# Reshaping a nanobody against a Moraxella antidote protein

The surface covered by this nanobody runs from an extended segment near the target's N-terminus onto the helices that follow, mixing aromatic side chains with acidic ones. It belongs to a putative addiction module antidote protein from Moraxella.

Target sequence: MKTPTEFNVFDYFDTDDEILDYLNDCYNDADERLFVSAIGHLMKKKGVAEVSRLTGLNRESLYKTINGTTSPSWDTMMRILKALDIGFTIKFNQHDACHAYNA

Starting nanobody, a VHH of 113 residues: DVQLQASGGGSVQAGGSLRLSCVASQNIGDGDVYGWYRQVPGSQRERVALITLRSKYFAGSVEGRFTISRDNAKNSIYLQMNNLKPEDSAVYYCRAANSYEYWGQGTQVTVSS

Predicted complex (target, then binder):
Amino acid sequence: MKTPTEFNVFDYFDTDDEILDYLNDCYNDADERLFVSAIGHLMKKKGVAEVSRLTGLNRESLYKTINGTTSPSWDTMMRILKALDIGFTIKFNQHDACHAYNA
Amino acid sequence: DVQLQASGGGSVQAGGSLRLSCVASQNIGDGDVYGWYRQVPGSQRERVALITLRSKYFAGSVEGRFTISRDNAKNSIYLQMNNLKPEDSAVYYCRAANSYEYWGQGTQVTVSS
Repeated sequence: MKTPTEFNVFDYFDTDDEILDYLNDCYNDADERLFVSAIGHLMKKKGVAEVSRLTGLNRESLYKTINGTTSPSWDTMMRILKALDIGFTIKFNQHDACHAYNA
Repeated sequence: DVQLQASGGGSVQAGGSLRLSCVASQNIGDGDVYGWYRQVPGSQRERVALITLRSKYFAGSVEGRFTISRDNAKNSIYLQMNNLKPEDSAVYYCRAANSYEYWGQGTQVTVSS
């Protein structure tokens, strides 16, 4: 079961900054499935067997995420992101001078 | 089956402009990546411009002179090439990717000094 010349969007980026920009665009899109799909493509590029080894998740579980048949649990997503060397920086989306928290 | 048809090449003098078009036979899908590449004989095909969901990228040698856009209603990708230089002479190829990789036929751009 191999589809020759399969698409992987990340083969078309030249730099890590381009990859990160694309991931952020997918993450911030109204369609939440775009981010999960982008992570799926990264897993395929790294190798699903290698991600399985790094995360401790079986290949069937990883393919469900890649195929978009289920929303991954937070634990599953965090394990995958860690295996892909991707992290989050938490910040407020506040642009108003009047803050929700007292100074 | 998706076909890409590239057009708009031709001959111009240095400083001139050309607009390349690439028409896809059907909608390629959300999240797809589109680009323009160029090749001179004996060299590798090099990326000139790339457009994604919200981002555009350009080779350093064309930055500020070329722009890329797409019109999803027409399944079309455009490369506007301004202030052309002789070193921009090449065969230009459009590319689209979704489940499979697609390339258009090349269109020749020739810039005379």

Every structure here was computed, and each outcome was inferred from those models rather than measured. Residues are numbered sequentially along each chain, not by an antibody scheme.

In the starting model, the binder's CDR3 lay along target Thr5, Phe7 and Tyr12, while CDR1 touched target Val9 and Tyr22. CDR2 covered target Phe13 and the helix bearing Glu18, Asp21 and Asp25, and framework Arg47 formed salt bridges with target Asp14 and Glu18. Each variant was built on the best design so far, the working design, and compared with it.

## 1. Ser55Asn

Ser55Asn in CDR2 was predicted to be neutral, leaving the starting sequence as the working design. Serine hydrogen-bonded to target Asp25 and asparagine did the same, so one uncharged donor apparently stood in for another.

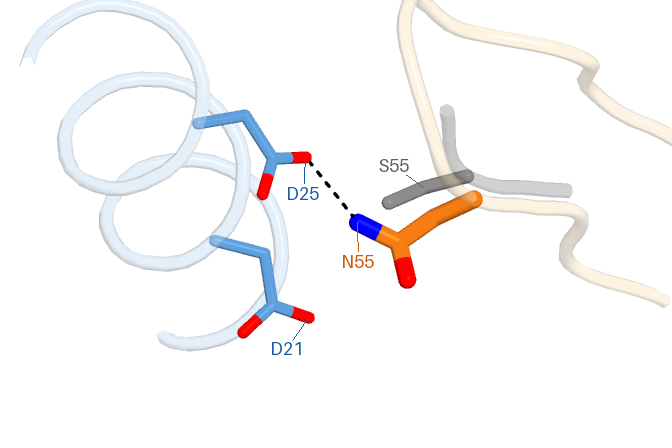
Ser55Asn beside target Asp21 and Asp25, with the old side chain in gray, the new one in orange and target residues in blue. Only one of the repeated predictions is pictured each time, with dashes for its possible hydrogen bonds; a bond that most other predictions lack is treated as absent in the text.

## 2. Thr52Ala/Ala97Gly

Thr52Ala/Ala97Gly was predicted to bind better and became the working design. In CDR2, alanine preserved threonine's packing against target Phe13 and Tyr22, while in CDR3, glycine gave up most of the contact with target Phe7 and Tyr12.

Binder Glu101 now paired its backbone with target Thr5 and hydrogen-bonded to Tyr12, although hydrogen bonds to target Asp21 and Tyr22 disappeared elsewhere. Smaller residues may have let CDR3 settle against the extended segment, but neither substitution was tested alone.

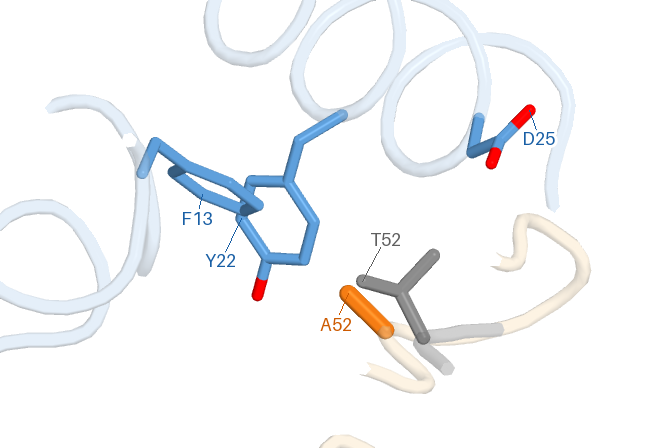
Thr52Ala with target Phe13, Tyr22 and Asp25.

## 3. Ser55Arg

With Ser55Arg, predicted affinity was higher, and the substitution was kept. Serine's hydrogen bond to target Asp25 became a salt bridge, and the longer side chain lay against target Asp21, which binder Tyr57 ceased to touch. Since asparagine had made no difference, the benefit probably came from positive charge and reach on this acidic helix face.

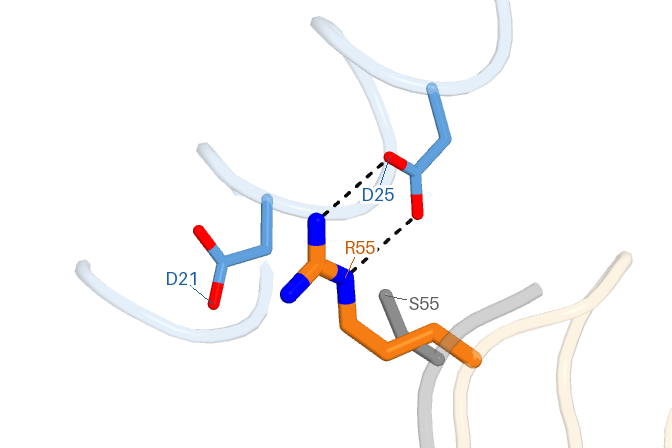
Ser55Arg facing target Asp21 and Asp25.

## 4. Asn98Leu

Asn98Leu left predicted affinity essentially unchanged and was not retained. Both side chains at this CDR3 position only grazed target Phe7, so leucine presumably had little to bury against. Binder Glu101 lost its hydrogen bond to target Tyr12 at no evident cost.

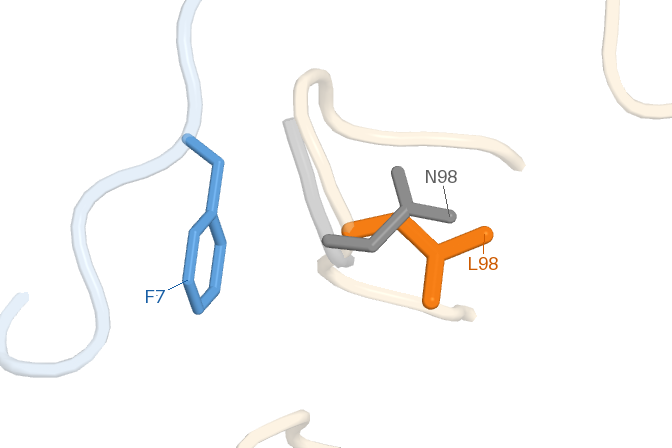
Asn98Leu near target Phe7.

## 5. Ala52Met/Ala96Ile

Ala52Met/Ala96Ile underperformed severely in silico and was discarded. Binder Ala52 had rested against target Phe13 and Tyr22, while Ala96 in CDR3 had scarcely reached target Tyr12. The variant could not be placed reliably, so its contacts were unknown. Methionine may have overfilled a space that accommodated alanine or threonine, though the isoleucine could also have been responsible.

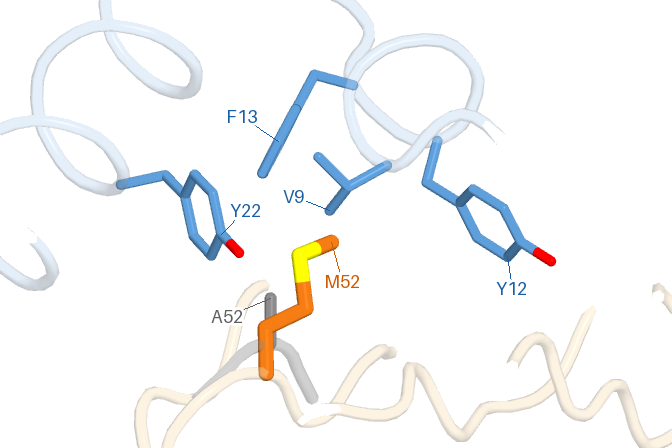
Ala52Met with target Val9, Tyr12, Phe13 and Tyr22.

## 6. Asp32Gly/Tyr57Ile/Ser99Lys

Asp32Gly/Tyr57Ile/Ser99Lys outperformed the working design in silico and replaced it. Position 32 in CDR1 had no consistent target contact before or after. Ile57 in CDR2 took over tyrosine's packing against target Phe13 and Glu18, and Lys99 in CDR3 kept the backbone hydrogen bond to target Phe7.

Nearby, binder Arg55 gained a salt bridge to target Asp21, and binder Arg47 regained its packing against target Asp14. A more positive binder plausibly suited this acidic surface, but the individual contributions could not be separated.

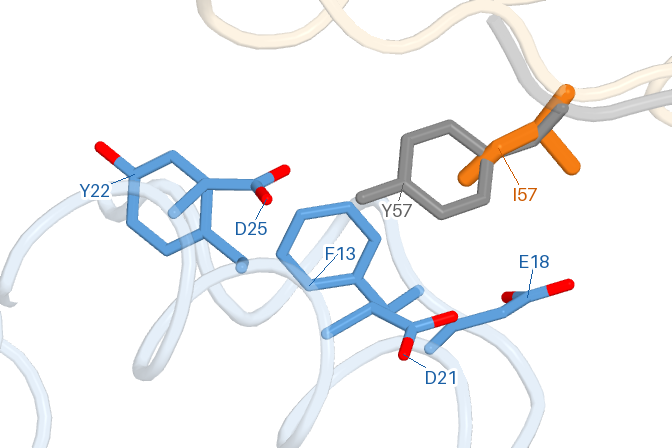
Tyr57Ile with target Phe13, Glu18, Asp21, Tyr22 and Asp25.

## 7. Tyr34Ser

Tyr34Ser in CDR1 was predicted to be beneficial and was carried forward. The tyrosine had made no lasting target contact, and serine only brushed target Tyr12. The gains lay elsewhere: binder Asp30 met target Phe7, the backbone of binder Gly31 recovered its hydrogen bond to target Tyr22, and binder Glu101 packed against target Tyr12. Removing the bulky ring seems to have let the neighbouring loops fit more closely.

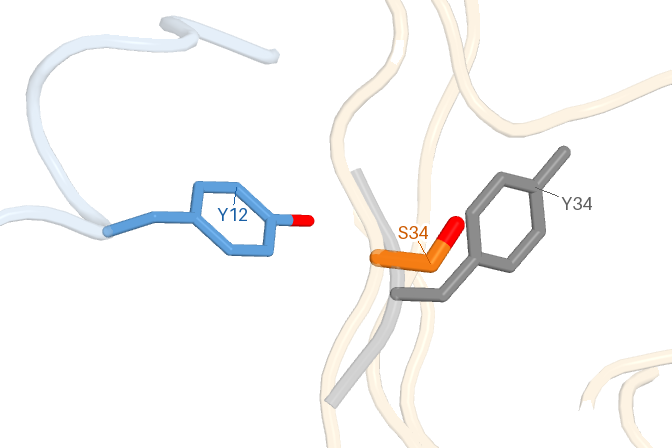
Tyr34Ser near target Tyr12.

## 8. Leu50Tyr/Ile57Asp

Predicted affinity was far lower for Leu50Tyr/Ile57Asp, and this CDR2 pair was dropped. Tyrosine retained leucine's contacts with target Tyr12 and Phe13 and added a hydrogen bond to Glu18. Aspartate, however, placed a negative charge beside that same glutamate, where isoleucine had packed, and several contacts elsewhere were lost. Repulsion was a likely contributor, although the larger residue at position 50 may also have hurt.

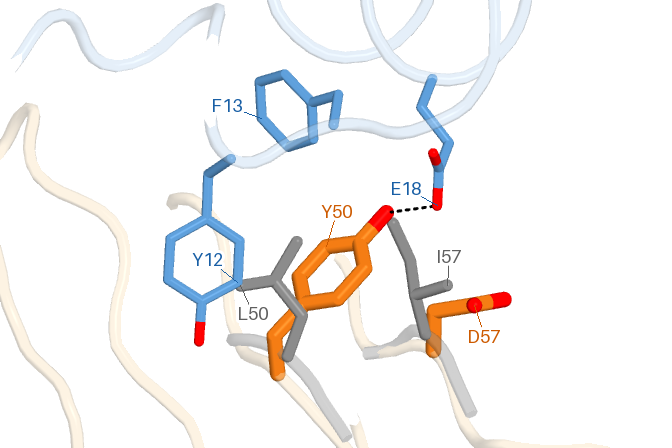
Leu50Tyr/Ile57Asp with target Tyr12, Phe13 and Glu18.

## 9. Tyr100Phe

The Tyr100Phe variant was predicted to bind about as well as the working design, which stayed in place. Either ring at this CDR3 position lay against target Pro4, suggesting that the hydroxyl was dispensable. Binder Glu101 lost its contacts with target Tyr12 without an apparent penalty.

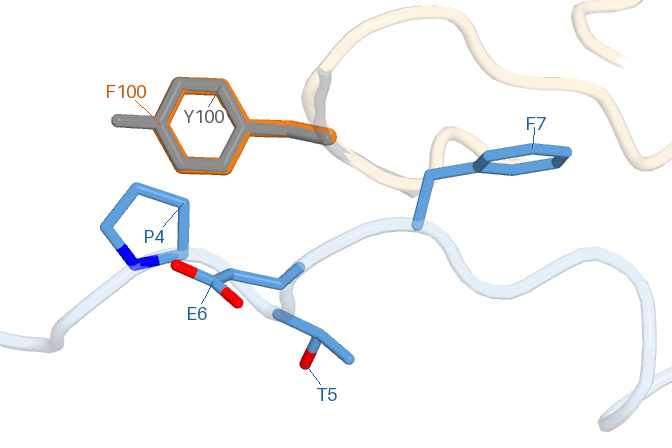
Tyr100Phe alongside target Pro4, Thr5, Glu6 and Phe7.

## 10. Leu50Phe/Arg95His

Leu50Phe/Arg95His was predicted to be strongly deleterious and was rejected. Phenylalanine touched target Tyr12 but lost leucine's contact with Phe13, while histidine in CDR3 stayed against target Tyr12 and added a hydrogen bond to it. Binder Gly31 and Arg47 lost their hydrogen bonds to target Tyr22 and the Tyr12 backbone, respectively. The pair appeared to disturb the fit around the target's aromatic residues.

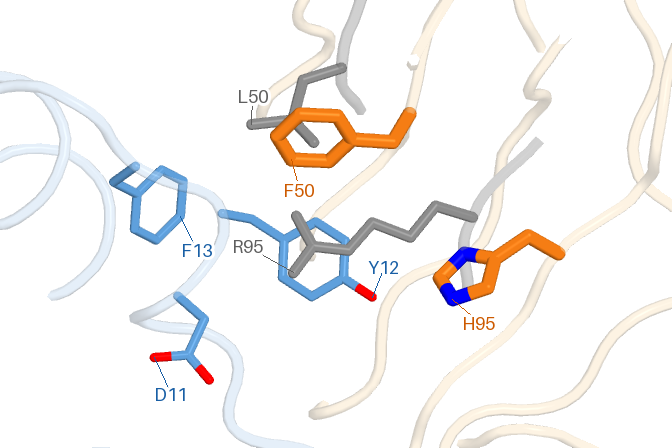
Leu50Phe/Arg95His with target Asp11, Tyr12 and Phe13.

## 11. Arg95Phe

Arg95Phe was predicted to bind worse, so arginine stayed. Phenylalanine still packed against target Tyr12, now joined by binder Tyr37, but binder Leu50 parted from target Phe13 and binder Asp30 from target Phe7. Arginine's flexibility or charge may suit this site better than a rigid ring, a reading that also fits the histidine variant.

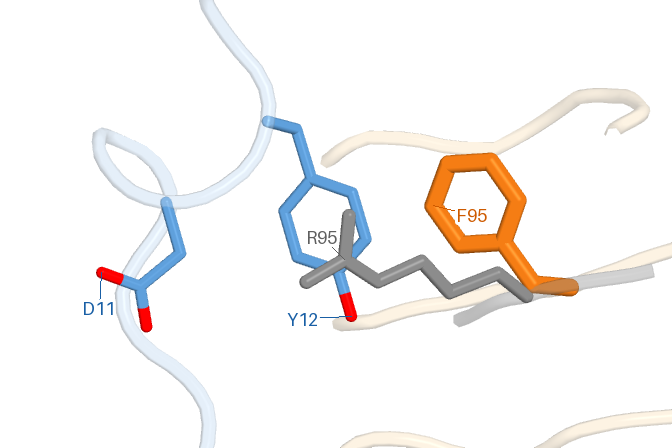
Arg95Phe beside target Asp11 and Tyr12.

## 12. Ile57Pro

Ile57Pro lowered predicted affinity sharply and was set aside. Proline still touched target Glu18, and the packing lost by binder Asp30 and Glu101 hardly explained so large a drop. Proline restricts the backbone and lacks an amide hydrogen, so it may have strained the end of CDR2.

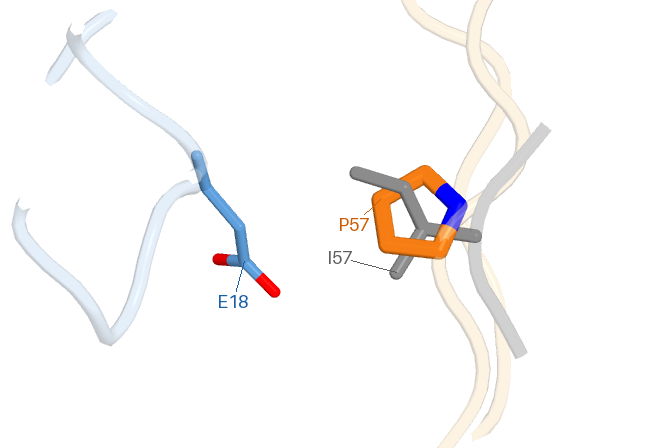
Ile57Pro next to target Glu18.

## 13. Leu53Ser

Leu53Ser was predicted to bind far worse and was not kept. This CDR2 leucine had nestled among target Tyr22, Asp25, Cys26 and Leu34, whereas serine reached only Tyr22. The CDR1 contacts of Asp30 with target Phe7 and Gly31 with target Tyr22 also vanished. A small polar side chain probably left this largely hydrophobic patch uncovered and loosened the adjacent loop.

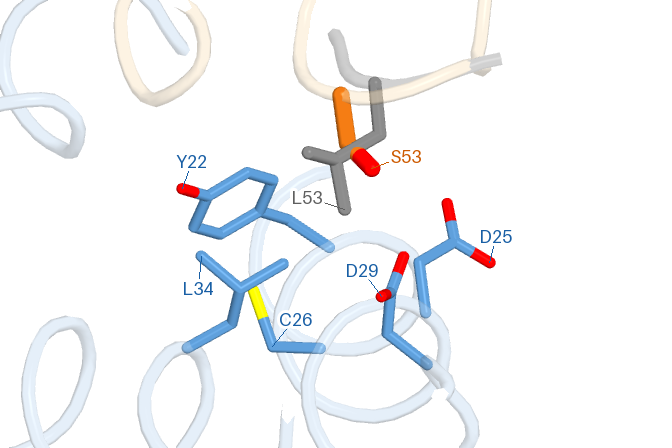
Leu53Ser with target Tyr22, Asp25, Cys26, Asp29 and Leu34.

## 14. Tyr100Gly

In silico, Tyr100Gly underperformed by a wide margin, and tyrosine was retained. Without the ring that had covered target Pro4, the model gave no dependable binding arrangement. Given that phenylalanine was tolerated, the likely cause was lost ring packing, perhaps compounded by glycine making CDR3 more flexible.

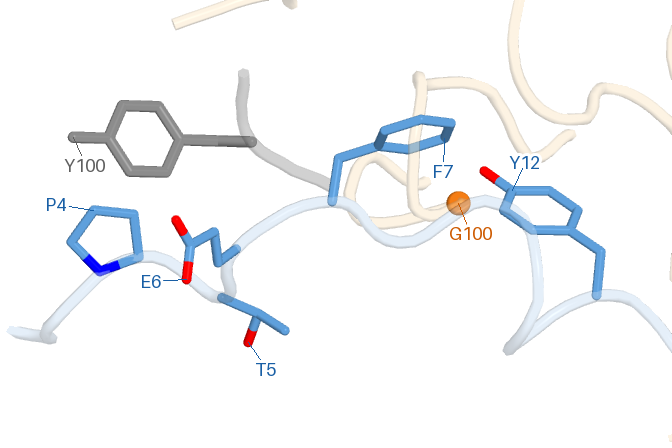
Tyr100Gly superimposed on the working design's pose, with target Pro4, Thr5, Glu6, Phe7 and Tyr12.

## 15. Asp30Tyr/Arg55His

Asp30Tyr/Arg55His had lower predicted affinity and was passed over. In CDR1, tyrosine exchanged aspartate's contact with target Phe7 for packing against Asp29 and Leu34, with a hydrogen bond to the former. Histidine still touched target Asp21 and hydrogen-bonded to Asp25, but arginine's salt bridges were gone. Losing that charge would fit the earlier results at position 55, though the tyrosine's share remained unknown.

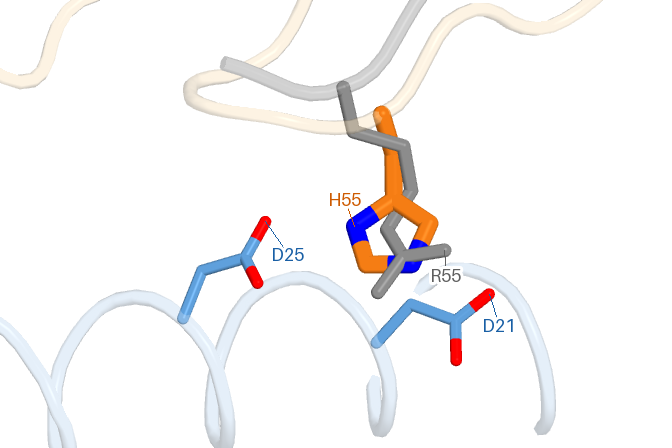
Arg55His facing target Asp21 and Asp25.

## 16. Lys99Gly/Glu101Asp

The CDR3 pair Lys99Gly/Glu101Asp was predicted to be neutral and was not adopted. Glycine maintained the backbone hydrogen bond with target Phe7, and aspartate reproduced glutamate's contacts with target Thr5 and Tyr12. Much of this pairing ran through the main chain, which probably explains the tolerance.

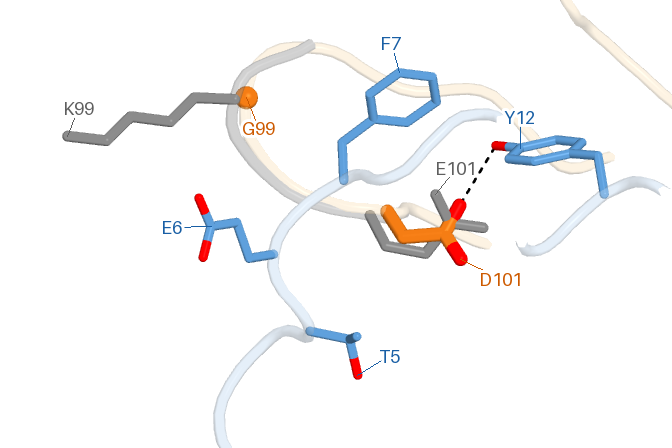
Lys99Gly/Glu101Asp along target Thr5, Glu6, Phe7 and Tyr12.

## 17. Leu53Phe/Ile57Lys/Asn98Val

Leu53Phe/Ile57Lys/Asn98Val was predicted to be highly deleterious and was discarded. Phenylalanine covered leucine's patch and reached target Asp29, while valine, like asparagine, only skimmed target Phe7. Lysine formed salt bridges with target Asp14 and Glu18 and a hydrogen bond to the Tyr12 backbone.

Meanwhile, binder Arg47 lost its own bond to that backbone, and binder Asp30 and Gly31 lost their contacts with target Phe7 and Tyr22. Lysine may have competed with Arg47, or phenylalanine may have displaced CDR1, but no variant isolated either effect.

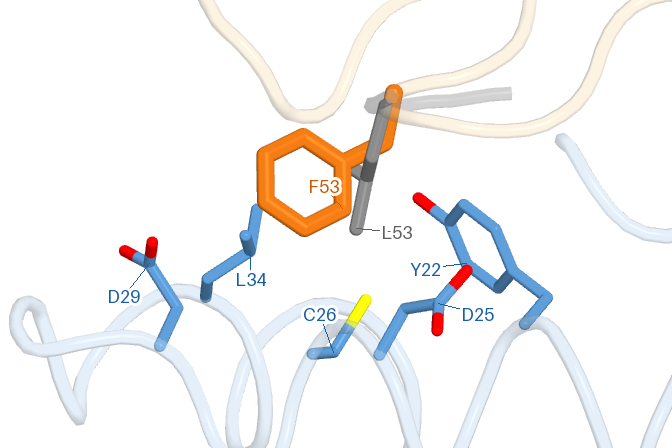
Leu53Phe with target Tyr22, Asp25, Cys26, Asp29 and Leu34.

## The final design

Variant 7 was the best overall, carrying Asp32Gly/Tyr34Ser/Thr52Ala/Ser55Arg/Tyr57Ile/Ala97Gly/Ser99Lys. It was predicted to bind far better than the starting nanobody, and its interface was modelled with confidence.

Final sequence: DVQLQASGGGSVQAGGSLRLSCVASQNIGDGGVSGWYRQVPGSQRERVALIALRRKIFAGSVEGRFTISRDNAKNSIYLQMNNLKPEDSAVYYCRAGNKYEYWGQGTQVTVSS

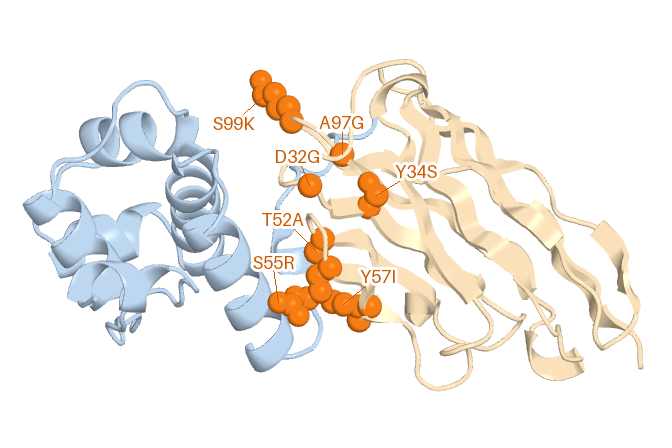
The final complex, with the target in pale blue, the binder in pale orange and side chains that differ from the start as orange spheres.

## What this target wants from a binder

Along the target's extended segment, the predictions favored backbone pairing from binder positions 99 and 101 to target Phe7 and Thr5, with an aromatic ring at 100 over target Pro4. On the helical side, they favored leucine at 53 against target Tyr22, Cys26 and Leu34, and arginine at 55 bridging target Asp21 and Asp25. Binder Arg47 paired with target Asp14 and Glu18, though it was never varied.

Around target Tyr12 and Phe13, the preferred binder kept Val33, Leu50 and Arg95 and had small residues at 34, 52 and 97, with Ile57 beside target Glu18. Of those reductions in size, only Tyr34Ser was tested alone.

The predictions argued against serine at binder position 53, proline at 57, phenylalanine at 95 and glycine at 100. Combined substitutions also cast doubt on rings at 50, bulk at 52 or 96, and either charge at 57. Variants that gained local contacts while disrupting established ones often fared worse, so the models favored side chains that let all three loops sit on the target together.